Interviewer: The target is an RNA polymerase sigma-70 region 2 domain-containing protein from Lachnospiraceae: MESFEAVYEKYYKKLYFFLYKLSGDFTLSEEITQETLYKAFLHMKQYEGRSSIFTWLCGIAKNNWLAECNRQKRFEDLDSSFEPTSGYNMEQEVIEKQTLAHMRREIRQLPEPYMTVCILKIYAELSYADIALEFQKSESWARVTFFRGKTMLMERMNNN

The starting minibinder is: RRRRRRIRILRLMLRLNRKLLNRLRRRFNRVMRKLARIALARARKGGGKQSMKIILRFRRRFRRVRIIFRWKIRRILKLMRKIRKAARKLQ

Modelled complex:
């Protein structure tokens, strides 16, 4: 098994770009990359080797991104002094293309396992074999699951 | 030996997060200066009540930008605190 130093250097850039595609935010991508690699440092002994190490890192990163999205939503709910239709959200929408931001919001609404498979396939560009190994399922299962998840996503995008 | 390598990695992570924090602070200052310049330019073209209305609208935008950057900075500081705690446990 590679040392964590080698893992850090080998995968930092790939992980950053995965998170940038997923979030559309340069700063958030760096922040979550650092958190993901820190968690990987803590849990490297727990890596079972079923999927590639990059696939494993993407799983951690996806969870960190979802937790951050949920924390942001909870923060907005708790702070009633915010004007939710102005400033804060408008700044992020101006920075991002509206279609990409829309897709990011809708993919989070997919039920599991469709959300995770779609995130890993679309944004991490993992093979069906890698996804299958991560879920302990067949490659055929991963293909069918992604097709169904993509169909659900397109339906959500058309309805808004 | 293994402990020393783990401590070096944690210190590297601290250095990288400090650099990220400094970059965020610089970005915050740039955004605030840009907003201030825009607000002043618009207030100078307006007169009297219109200038005050413009200033108050930009005060809300300044507050929102400050809140966004405070949230980002807090996240980084929280991670750095966790890393420092882990490093202390290995010493």
């Amino acid at each position: 098994m590679e040392s964590f130093e080698a893992v850090y250097e080998k995968y930092y850039k790939k992980l950053y770009f995965f998170l940038y595609k997923l979030s559309g935010d340069f700063t958030l991508s760096e922040e979550i990359t650092q958190e993901t690699l820190y968690k990987a440092f803590l849990h490297m002994k727990q890596y079972e080797g079923r999927s590639s190490i990059f696939t494993w890192l993407c799983g951690i990163a996806k969870n960190n991104w979802l937790a951050e999205c949920n924390r942001q939503k909870r923060f907005e709910d708790l702070d009633s002094s915010f004007e939710p239709t102005s400033g804060y959200n408008m700044e992020q929408e101006v920075i991002e293309k509206q279609t990409l931001a829309h897709m990011r919001r809708e993919i989070r609404q997919l039920p599991e396992p469709y959300m995770t498979v779609c995130i890993l396939k679309i944004y991490a560009e993992l093979s069906y074999a890698d996804i299958a190994l991560e879920f302990q399922k067949s490659e055929s299962w991963a293909r069918v699951t992604f097709f169904r998840g993509k169909t659900m996503l397109m339906e959500r995008m058309n309805n808004n | 030996r293994r402990r020393r390598r783990r401590i070096r990695i944690l210190r590297l992570m601290l250095r990288l997060n400090r650099k990220l924090l400094n970059r965020l602070r610089r970005r915050f200052n740039r955004v605030m200066r840009k907003l201030a310049r825009i607000a002043l330019a618009r207030a100078r073209k307006g007169g009297g009540k219109q200038s005050m209305k413009i200033i108050l609208r930009f005060r809300r935008r300044f507050r929102r930008v400050r809140i966004i950057f405070r949230w980002k900075i807090r996240r980084i500081l929280k991670l750095m605190r966790k890393i420092r705690k882990a490093a202390r446990k290995l010493q």

What is the site like?

Designer: It is mostly helical, mixing aromatic residues such as F4, Y8, Y38, F41 and F75 with acidic ones such as E5, E31 and E35. Every structure and outcome here is predicted; nothing comes from measurement.

Interviewer: Does N17F with R23E raise binding?

Designer: It doesn't; predicted binding falls, so the start remains the incumbent. Both mutations lie in binder helix 1, but neither design docks reliably, so contacts offer no explanation.

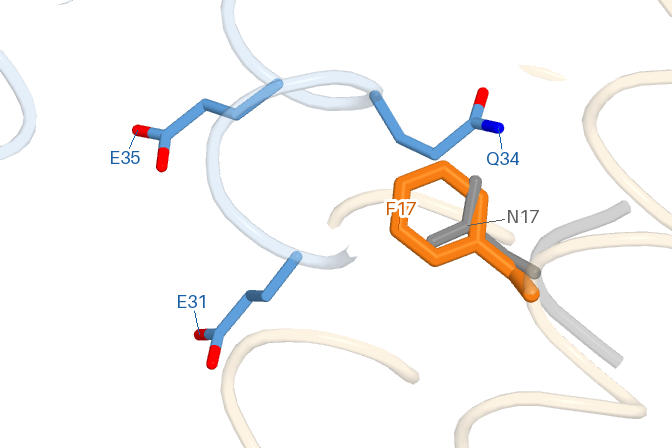
N17F is shown with the old side chain gray, the new one orange, and target E31, Q34 and E35 blue. Here and below, any dashes link polar atoms that lie close in one sampled model; the discussion ignores those that don't recur across predictions.

Interviewer: Imagine the start with L16G and I67L. How does affinity compare?

Designer: Predicted affinity is higher, making this the incumbent. A credible pose emerges, with G16 in helix 1 grazing target Q34 and L67 in helix 2 making no consistent contact. Removing bulk at 16 may let the helix settle, but neither mutation is isolated.

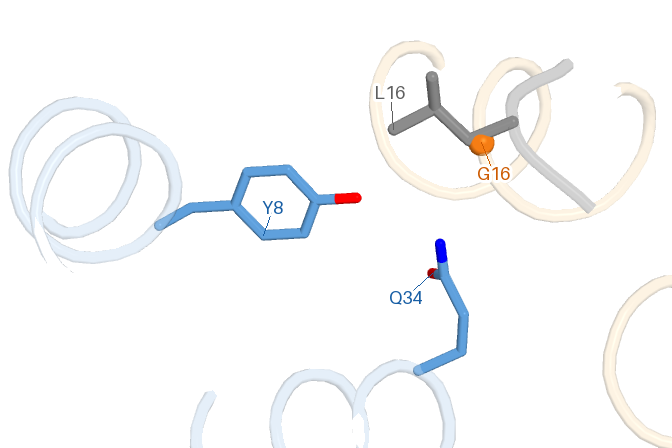
L16G is shown with target Y8 and Q34.

Interviewer: Does K72R strengthen, weaken or preserve binding?

Designer: It strengthens it greatly, by this estimate, and is kept. The helix 2 lysine lies against target E31 and forms a salt bridge. Arginine retains that, hydrogen-bonds to target T27 and contacts L28, probably because its broad guanidinium group spans more partners. The pose shifts too, bringing binder R5 and R6 onto target E5.

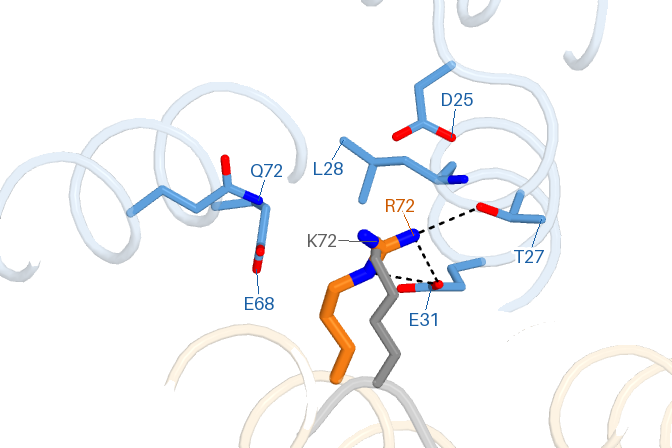
K72R is shown with target T27, L28 and E31.

Interviewer: Say whether I9F raises binding.

Designer: It doesn't; modelled binding drops, so I9 stays. This helix 1 isoleucine nestles against target F4, E5 and Y8. Phenylalanine also reaches target F41, but the binder moves, and its R5 and R6 leave target E5. The ring may be too bulky for the earlier fit.

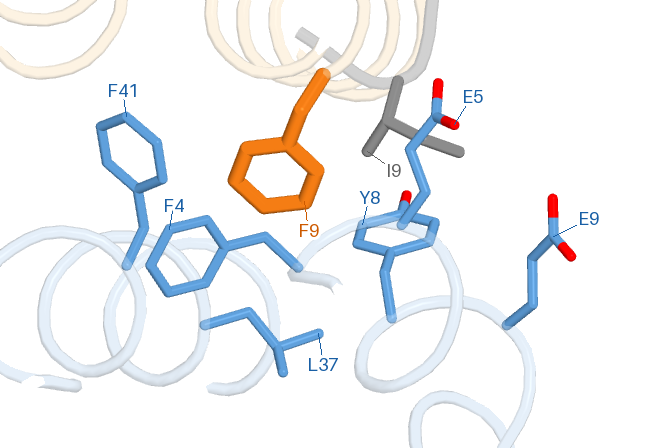
I9F is shown with target F4, E5, Y8 and F41.

Interviewer: How would a variant with M13L and R57E compare?

Designer: Its predicted affinity is much lower, and it is dropped. Leucine in helix 1 keeps methionine's contacts with target Y8, L37 and Y38, while position 57 in helix 2 has no stable partner either way. The pose shifts, breaking binder R6's salt bridge to target E5. Leucine's branching or added negative charge against an acidic target could be responsible.

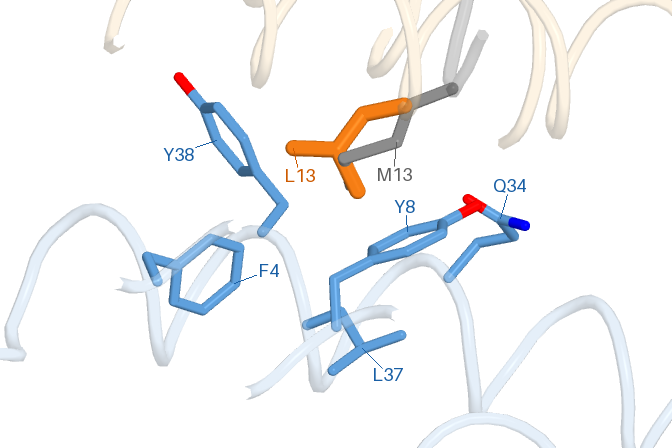
M13L is shown with target Y8, L37 and Y38.

Interviewer: What is your estimate for K19T?

Designer: It preserves predicted binding, and the incumbent stands. Neither side chain at this helix 1 position engages the target steadily, which plausibly explains the indifference, though binder L67 loses contact with target F75.

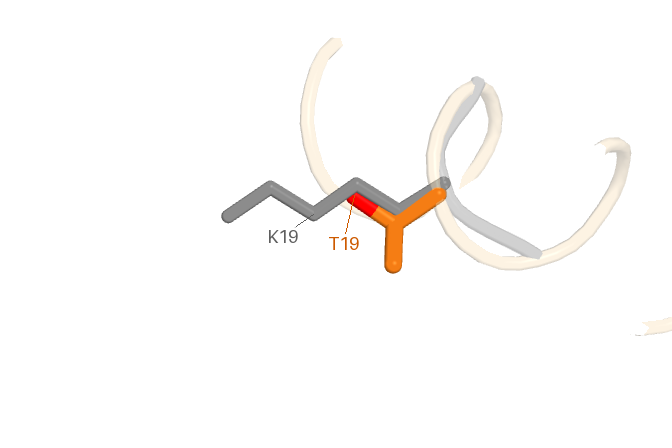
K19T is shown with no target residue near enough to draw.

Interviewer: Does L79R raise binding?

Designer: No, computed binding falls sharply, so L79 stays. This helix 2 leucine rests on target Q34 and Y38. Arginine keeps the tyrosine and gains a salt bridge to target E35, but the binder shifts, separating its R6 from target E5 and its M13 from target L37. The new charge pair apparently cannot repay the disturbed fit.

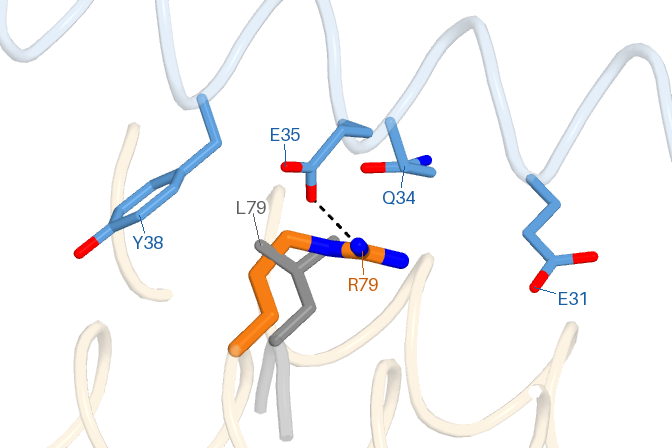
L79R is shown with target Q34, E35 and Y38.

Interviewer: Imagine changing only R6T. How does affinity compare?

Designer: It is predicted to be higher, and T6 is carried forward. Arginine, early in helix 1, contacts target F41 and forms a salt bridge with E5. Threonine still meets the ring but hydrogen-bonds to that glutamate through both side chain and backbone. A short polar residue may hold it with less flexibility to give up.

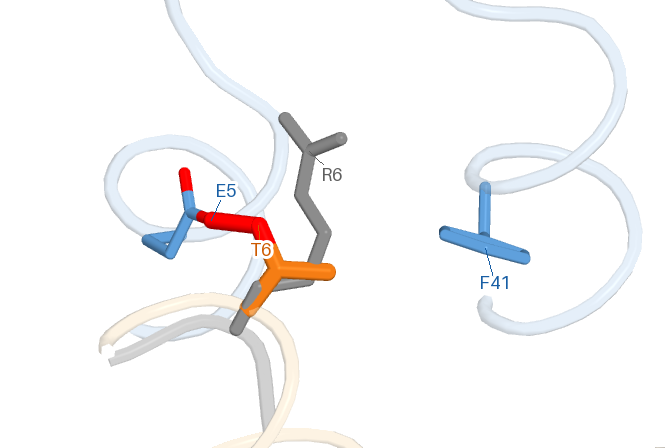
R6T is shown with target E5 and F41.

Interviewer: Does I9F with R23H strengthen, weaken or preserve binding?

Designer: It weakens it greatly, by this estimate, and neither is kept. In helix 1, F9 lacks isoleucine's contact with target F4, while H23 brushes target T27 but loses arginine's light touch on E30. Binder I38 and F58 also leave target Y88. I9F already fares worse alone, but R23H may contribute.

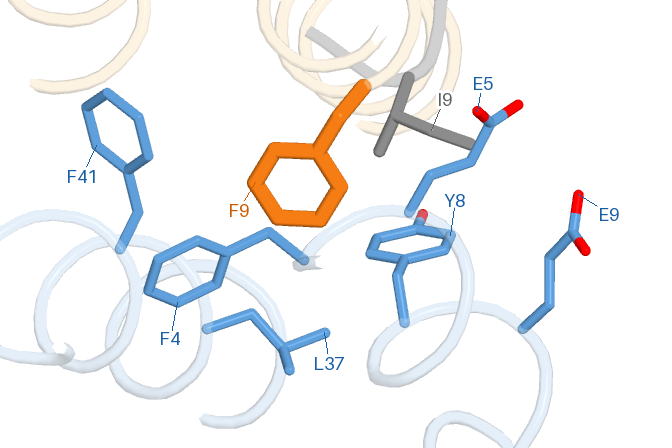
I9F is shown with target F4, E5 and Y8.

Interviewer: Say whether L10N with R75K raises binding.

Designer: It doesn't; predicted binding is far lower, and the incumbent holds. L10 in helix 1 sits against target F41, which asparagine only skims. In helix 2, lysine keeps arginine's salt bridge to target E68 and trades E31 for E35, still near the target's positive R71. Lost hydrophobic packing is a plausible cause, though the effects cannot be separated.

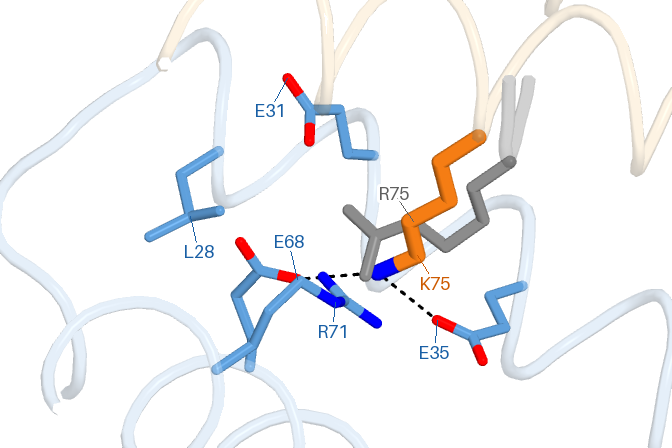
R75K is shown with target E31, E35, E68 and R71.

Interviewer: How would a variant carrying L20Y and R57V compare?

Designer: Expected affinity is much lower, so it is discarded. Tyrosine in helix 1 keeps leucine's contacts with target T27, E30 and E31, adding a hydrogen bond to that threonine's backbone. Valine loses arginine's faint contact with target S81. Binder I38 and F58 part from target Y88, which may outweigh the local gain.

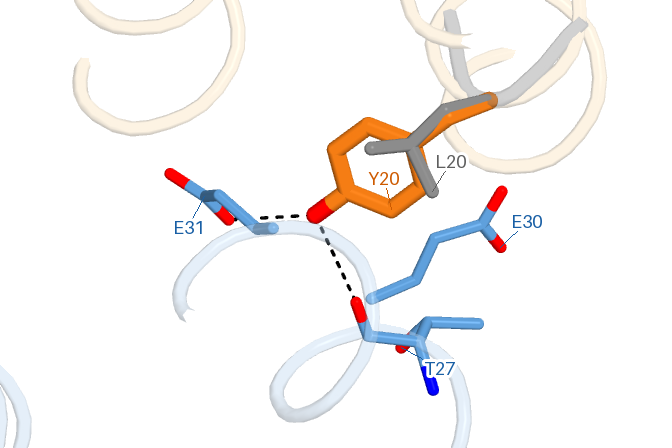
L20Y is shown with target T27, E30 and E31.

Interviewer: What is your estimate for R2I?

Designer: Binding is preserved in the prediction, and the incumbent is unchanged. Arginine at the tip of helix 1 only grazes target E5, and isoleucine finds no regular partner, so little seems at stake. Binder R64 gains target D79 while binder F58 loses target Y88.

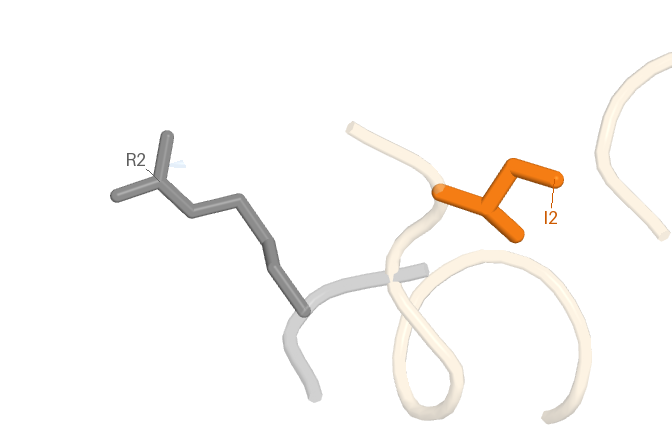
R2I is shown with the old binder overlaid on the new pose and no target residue within drawing range.

Interviewer: Does K82E raise binding?

Designer: It doesn't; computed binding is flat, so K82 stays. Both residues lean on target Y38 from helix 2, and glutamate adds a hydrogen bond through its own backbone. The packing probably uses the side chain's carbon stem, making charge secondary.

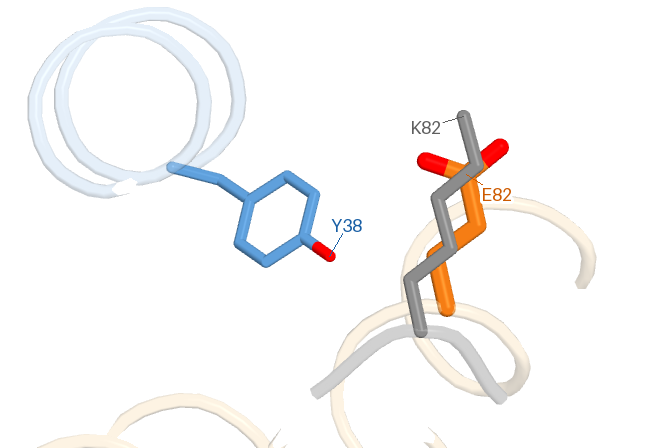
K82E is shown with target Y38.

Interviewer: Imagine L20F alone. How does affinity compare?

Designer: It is predicted to be far lower, so L20 remains. Phenylalanine meets the same target residues, T27, E30 and E31, yet binder I38 and F58 lose target Y88, as in the tyrosine variant. This suggests that a ring here disturbs distant packing.

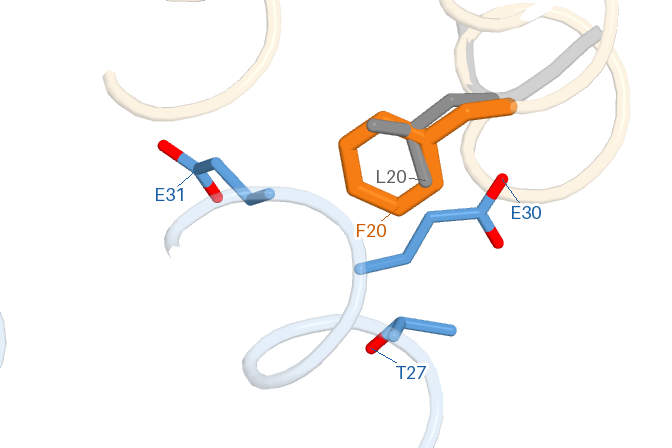
L20F is shown with target T27, E30 and E31.

Interviewer: Does L24V with W71S strengthen, weaken or preserve binding?

Designer: It strengthens it, by this estimate, and both are kept. In helix 1, valine settles onto target T27, which leucine only brushes. In helix 2, serine keeps tryptophan's contact with target F75 but not target R71. Binder R72 regains contacts with target T27, L28 and E31, while binder R75 loses its salt bridges to target E31 and E68. Smaller side chains may allow better seating, though neither mutation can take sole credit.

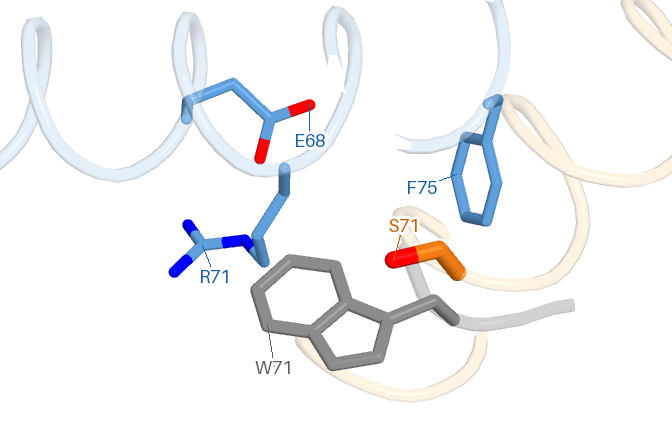
W71S is shown with target E68, R71 and F75.

Interviewer: Which design is best overall?

Designer: The one combining R6T, L16G, L24V, I67L, W71S and K72R. It has a confidently modelled interface and is predicted to bind far better than the start: RRRRRTIRILRLMLRGNRKLLNRVRRRFNRVMRKLARIALARARKGGGKQSMKIILRFRRRFRRVRLIFRSRIRRILKLMRKIRKAARKLQ

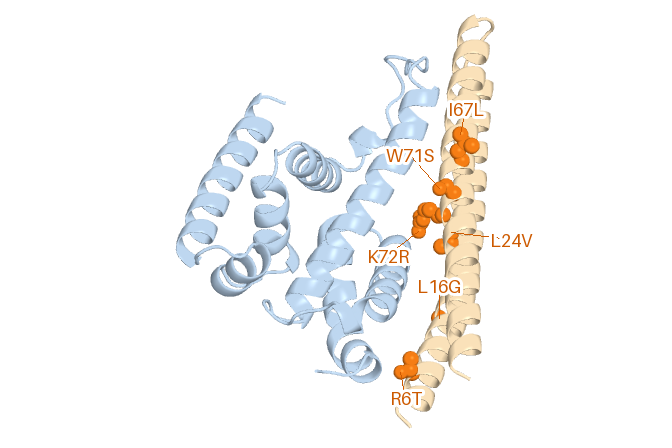
The final complex is shown with the target pale blue, the binder pale orange and side chains differing from the start as orange spheres.

Interviewer: What does this target want from a binder?

Designer: The predictions favor nonaromatic, hydrophobic side chains at binder 9, 10, 13 and 79, covering the target patch of F4, Y8, L37, Y38 and F41. Near target T27 and E31, they favor arginine at binder 72 and leucine at 20. Threonine beats arginine at binder 6, although its hydrogen bonds to target E5 are absent from the final model. Further along, binder R64, L67, I68 and S71 surround target F75, and binder R42 and F58 meet target Y88.

Small residues at binder 16, 24 and 71 are favored only on evidence from paired mutations, while 2, 19 and 82 tolerate the substitutions tried. The predictions argue against rings at binder 9 or 20, arginine at 79 and, less certainly, a polar residue at 10. They favor preserving the fit of both helices over adding a local bond that disturbs it.